# Shaping a minibinder against a NifU-like protein

The target is a NifU-like protein from an unclassified Methylibium, possibly a single domain of it. Its binding site is a mostly helical patch of small and hydrophobic residues, bordered by loops and basic side chains. The 67-residue minibinder meets it with its second and third helices.

Target sequence: MLNVVQGQVQDIRFSGQGCAICMASASMMTEAVRGHDVAVAQQLHQRFRAVLTGELEPDAAQLGKLISLAGVRRYPGRIKCALLGWHALMHALGDTP

Starting binder: SRRDELKIKLIELFYFILRKLREKGDPEFFELFAEVAESIIKNIDSMSEDELKQQAEDFIILYISFQ

Every structure and every shift in binding described here comes from calculation, with nothing measured. Each mutant is built from, and compared with, the best design so far, called the parent.

## Helix 2 and its neighbors on helix 3

Q: The binder's Glu28 forms a salt bridge with target Lys65, and its Val36 rests on target Ala20, Met23 and Ala24. What happens with histidine in place of Glu28 and phenylalanine in place of Val36?

A: Predicted affinity falls sharply. No reliable bound arrangement emerges, so contacts cannot tell us which change matters.

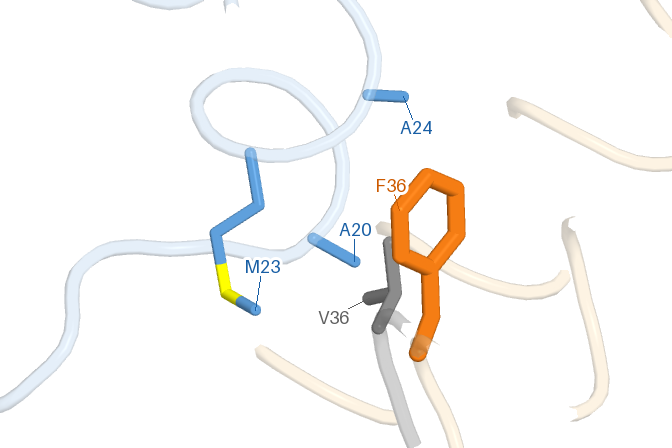
Phenylalanine in place of binder Val36 near target Ala20, Met23 and Ala24, with the old side chain gray, the new one orange and target residues blue. The close-ups each come from a single predicted structure, whose polar contacts are dashed; the text goes by what most predictions agree on, which may be fewer bonds.

Q: Binder Ser65 touches target Gly71 and hydrogen-bonds to the backbone of target Val72. How does valine in place of Ser65 fare alongside phenylalanine in place of Val36?

A: This mutant comes out far behind in the prediction. Val65 meets target Leu69 and Gly71, Phe36 trades target Ala24 for Cys19, and binder Glu35 loses its hydrogen bond to target Ser27. The ring may be too bulky, though the pairing leaves that open.

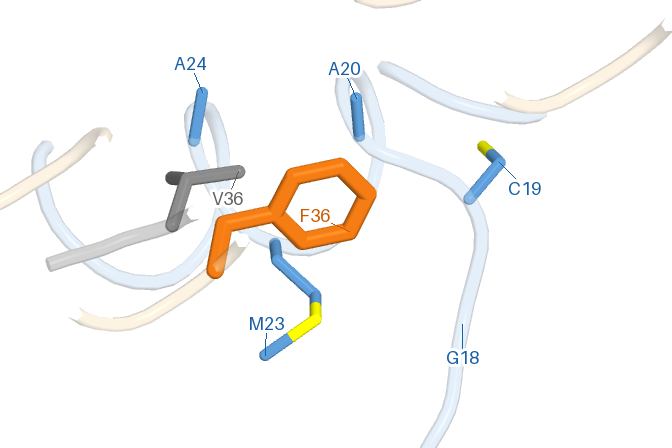
Phenylalanine in place of binder Val36, with target Cys19, Ala20, Met23 and Ala24.

Q: Binder Leu32 lies against target Ala24 and Met28, and binder Phe59 against target Ala20. What about threonine in place of Leu32 and tryptophan in place of Phe59?

A: The pair is computed to be strongly unfavorable. Its placement on the target is too uncertain to suggest a cause.

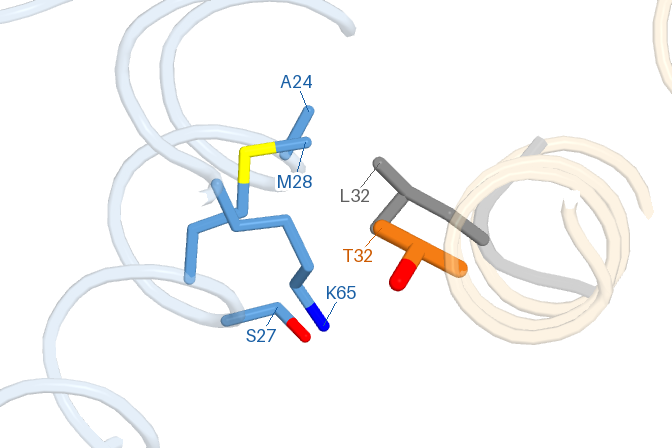
Threonine in place of binder Leu32, with target Ala24, Ser27, Met28 and Lys65.

Q: Suppose threonine in place of Leu32 comes with histidine in place of Glu28, the partner of target Lys65?

A: Predicted affinity falls steeply. His28 touches the lysine without a salt bridge, and Thr32 still reaches target Ala24 and Met28. Weaker charge pairing or thinner hydrophobic cover could be responsible.

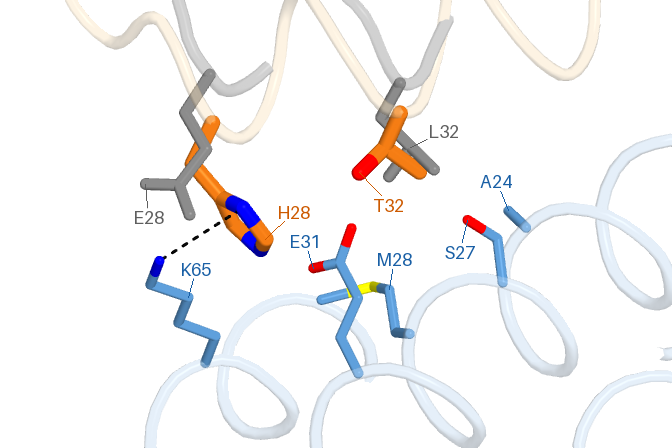
Threonine in place of binder Leu32 and histidine in place of Glu28, with target Ala24, Met28 and Lys65.

Q: What does threonine in place of Leu32, over target Ala24 and Met28, do alone?

A: It comes out far behind in the prediction, so this change suffices for a large loss. Threonine keeps both neighbors, but binder Phe66 leaves target Met28 and Leu69, while binder Phe29 gains Met28. A shorter, more polar side chain probably covers this oily patch poorly.

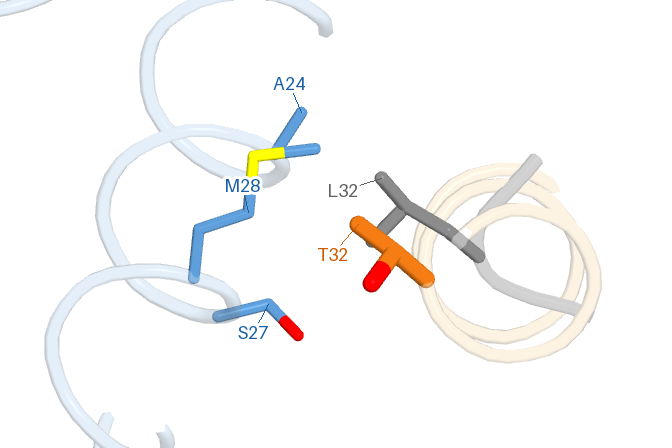
Threonine in place of binder Leu32, with target Ala24, Ser27 and Met28.

## Along helix 3 and beside the central patch

Q: Binder Glu51 grazes target Gln17, and binder Glu57 forms a salt bridge with target Arg78. What follows from aspartate in place of Glu51 and serine in place of Glu57?

A: Predicted affinity falls. Asp51 makes no lasting contact, and Ser57 only brushes the arginine. The missing salt bridge is the likelier cause, although neither change is tested separately.

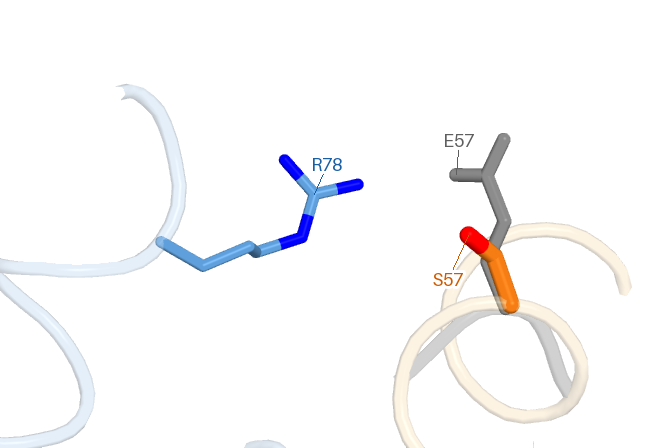
Serine in place of binder Glu57, with target Arg78.

Q: How does valine in place of Ser65 fare alone, given that the serine touches target Gly71 and bonds to the backbone of target Val72?

A: The change is computed to be favorable, and this mutant becomes the parent. Valine gives up the hydrogen bond but nestles against target Gly71, Val72 and Tyr75. This corner apparently rewards compact nonpolar packing, which also points to Phe36 as the trouble in their earlier pairing.

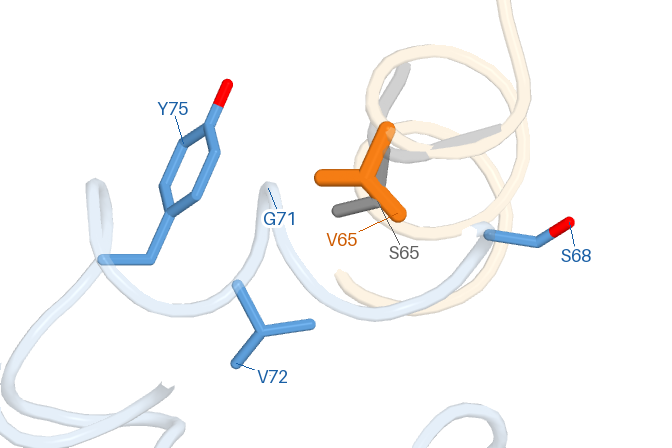
Valine in place of binder Ser65, with target Ser68, Gly71, Val72 and Tyr75.

Q: Binder Phe33 has no regular contact with the target. Does methionine in place of Phe33 matter?

A: Predicted affinity is about level, and the parent stays. Met33 also remains off the target. A few contacts shift elsewhere, including loss of the bond from binder Glu35 to target Ser27, so that bond alone seems not to be decisive.

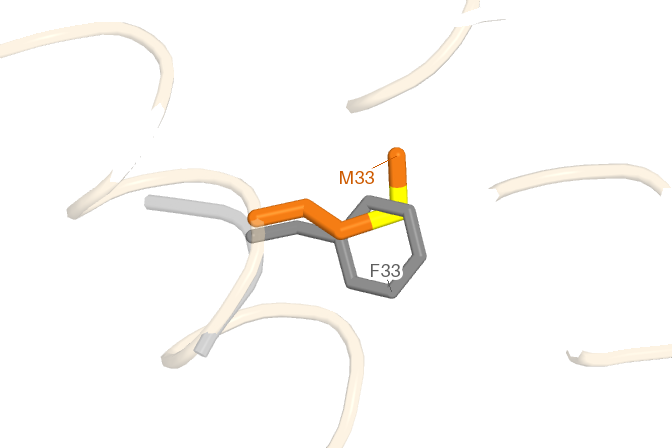
Methionine in place of binder Phe33, with no target residue near enough to draw.

Q: Binder Glu28 still pairs with target Lys65, while binder Phe29 skims target Ser68. What about histidine in place of Glu28 and threonine in place of Phe29?

A: The mutant comes out ahead in the prediction and becomes the parent, keeping Val65. His28 hardly touches the lysine, and Thr29 has no persistent contact. These contacts do not explain the gain, and neither change can claim it alone. The salt bridge is evidently dispensable here.

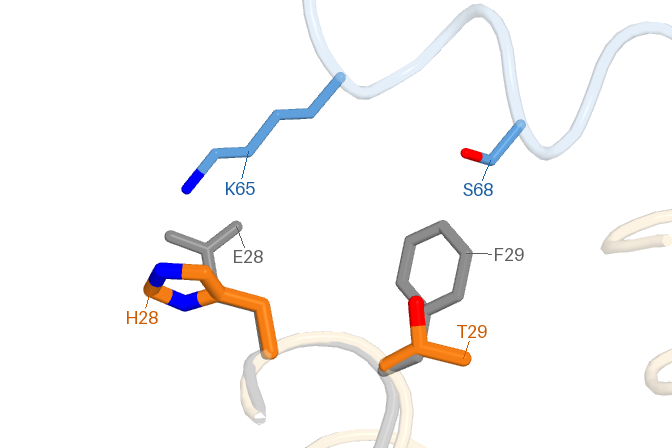
Histidine in place of binder Glu28 and threonine in place of Phe29, with target Lys65 and Ser68.

## Around target Arg78 and the binder's periphery

Q: Binder Asp58 sits against target Cys19, Ile21 and Arg78, forming a salt bridge with the arginine, while binder Ser46 is off the interface. What do glycine in place of Ser46 and serine in place of Asp58 bring?

A: The pair is computed to be roughly neutral and is not kept. Gly46 stays clear, while Ser58 touches target Cys19, Ala20 and Ile21 and hydrogen-bonds to Arg78. That bond may stand in for the charge pair.

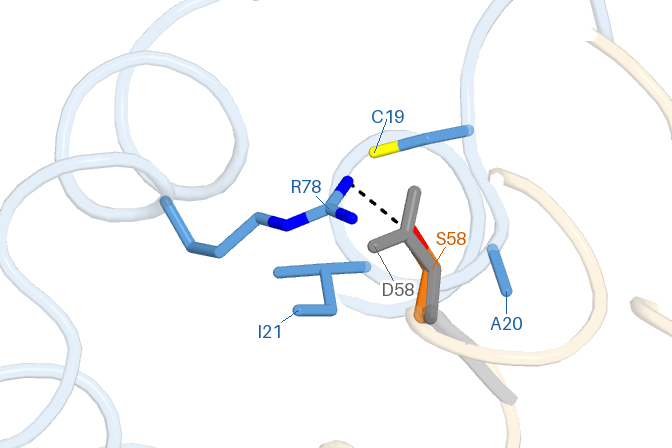
Serine in place of binder Asp58, with target Cys19, Ala20, Ile21 and Arg78.

Q: Binder Phe66 covers target Met28, Ser68 and Leu69. What if tryptophan in place of Phe66 accompanies isoleucine in place of Asp58, the partner of target Arg78?

A: Predicted affinity falls a long way. Trp66 keeps the same neighbors, and Ile58 touches target Cys19, Ala20, Ile21 and Arg78 but offers no polar bond. Binder Glu57 also loses its salt bridge, and binder Gln55 its bond to the backbone of target Ala20. Either lost polarity or added bulk could disturb this network.

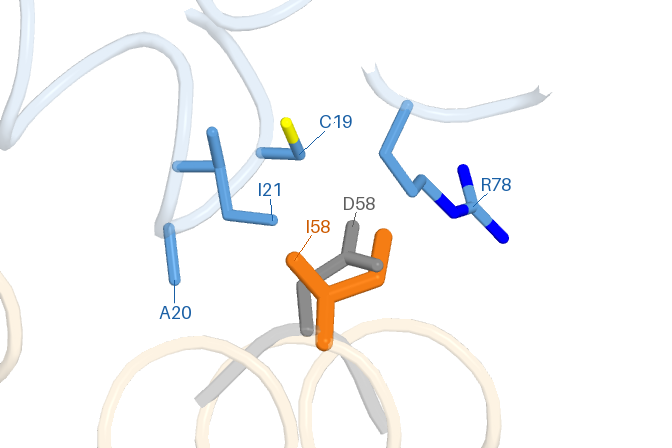
Isoleucine in place of binder Asp58, with target Cys19, Ala20, Ile21 and Arg78.

Q: Asp26, in a binder loop, makes no steady contact with the target. What is the effect of leucine in place of Asp26?

A: It is computed to be unfavorable. Leu26 reaches target Met28 and Lys65, but the binder shifts, pulling its Leu32 off target Ala24 and Met28 and its Glu35 off target Ser27. The new peripheral contacts seem a poor exchange for central packing.

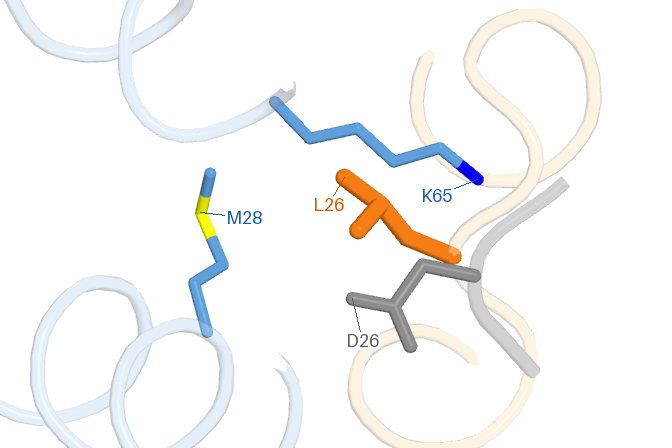
Leucine in place of binder Asp26, the old binder overlaid on the new pose, with target Met28 and Lys65.

Q: Tyr15, on binder helix 1, is clear of the target. How does alanine in place of Tyr15 fare with serine in place of Asp58, which bridges to target Arg78?

A: The mutant comes out about even in the prediction and is not adopted. Ala15 stays away, and Ser58 again hydrogen-bonds to the arginine, suggesting that a small polar residue is enough there.

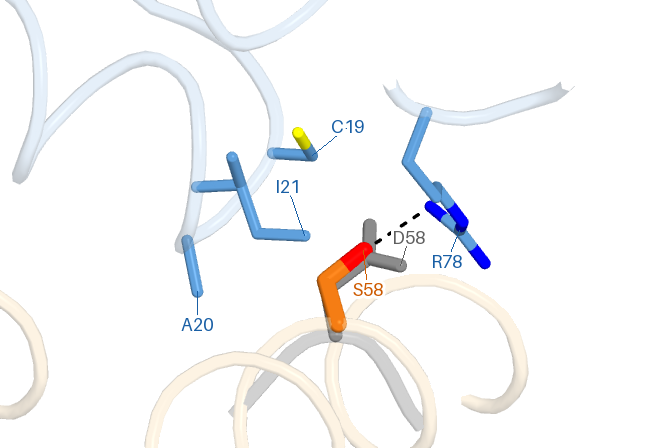
Serine in place of binder Asp58, beside target Cys19, Ala20, Ile21 and Arg78.

Q: Binder Lys53 has no stable target contact. Does reversing its charge, with glutamate in place of Lys53, register?

A: Predicted affinity hardly moves, so the parent stands. Glu53 finds no partner either, which probably explains the indifference.

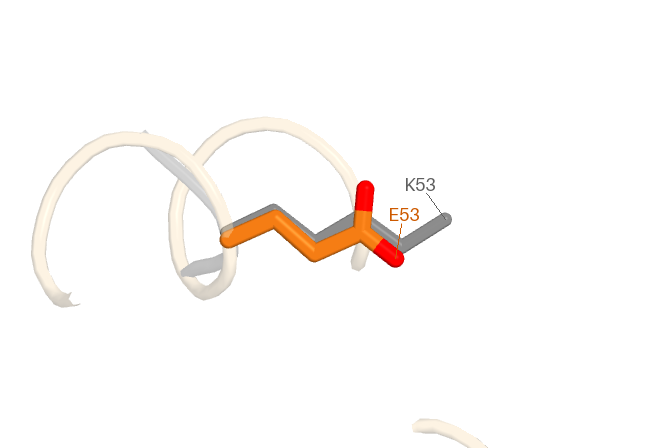
Glutamate in place of binder Lys53, with no target residue within drawing range.

## Facing target Ala24

Q: Binder Val36 rests on target Ala20, Met23 and Ala24. What does phenylalanine in place of Val36 do by itself?

A: It is computed to be highly unfavorable. The ring retains only Ala24, while binder Leu32 and Glu35 lose their target contacts. It probably props the helices apart, consistent with the losses in both earlier mutants carrying it.

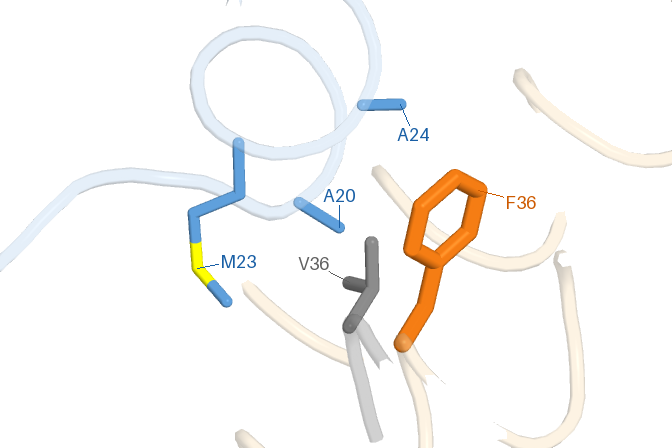
Phenylalanine in place of binder Val36, with target Ala20, Met23 and Ala24.

Q: And aspartate in place of Leu32, where the binder covers target Ala24 and Met28?

A: Predicted affinity falls heavily. The packing disappears, Asp32 lies near the like charge of target Glu31, and binder Glu35 lets go of target Ser27. As with threonine, lost hydrophobic cover is the likely cost, here compounded by repulsion.

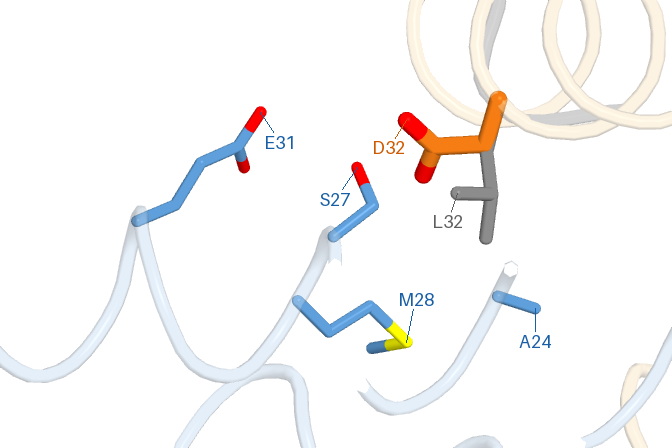
Aspartate in place of binder Leu32, with target Ala24, Ser27, Met28 and Glu31.

## What this target wants

The best design has valine in place of Ser65, histidine in place of Glu28 and threonine in place of Phe29. It comes out ahead of the start in the prediction, with a confidently modelled interface.

Its sequence: SRRDELKIKLIELFYFILRKLREKGDPHTFELFAEVAESIIKNIDSMSEDELKQQAEDFIILYIVFQ

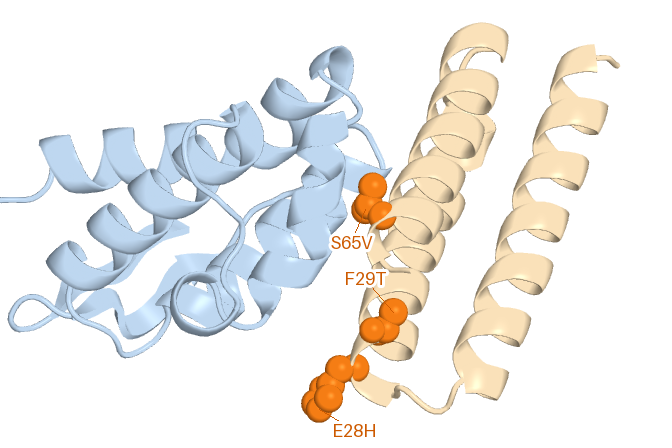
The final complex, target pale blue and binder pale orange, with side chains that differ from the start as orange spheres.

The predictions favor a closely fitted hydrophobic center: binder Leu32 over target Ala24 and Met28, compact Val36 over target Ala20, Met23 and Ala24, and Val65 against target Gly71, Val72 and Tyr75. Binder Ile40, Phe59, Ile61, Leu62 and Phe66 complete this surface, though none is changed alone.

At the edge, they favor polar partners for target Arg78, probably glutamate at binder position 57 and aspartate or serine at 58. Binder Gln55 bonds to the backbone of target Gly18 and Ala20, and binder Glu35 to target Ser27, while a salt bridge to target Lys65 appears optional.

The changes to avoid, by these predictions, are a short polar or acidic residue at binder position 32, a bulky ring at 36, leucine at 26, and isoleucine at 58 combined with tryptophan at 66.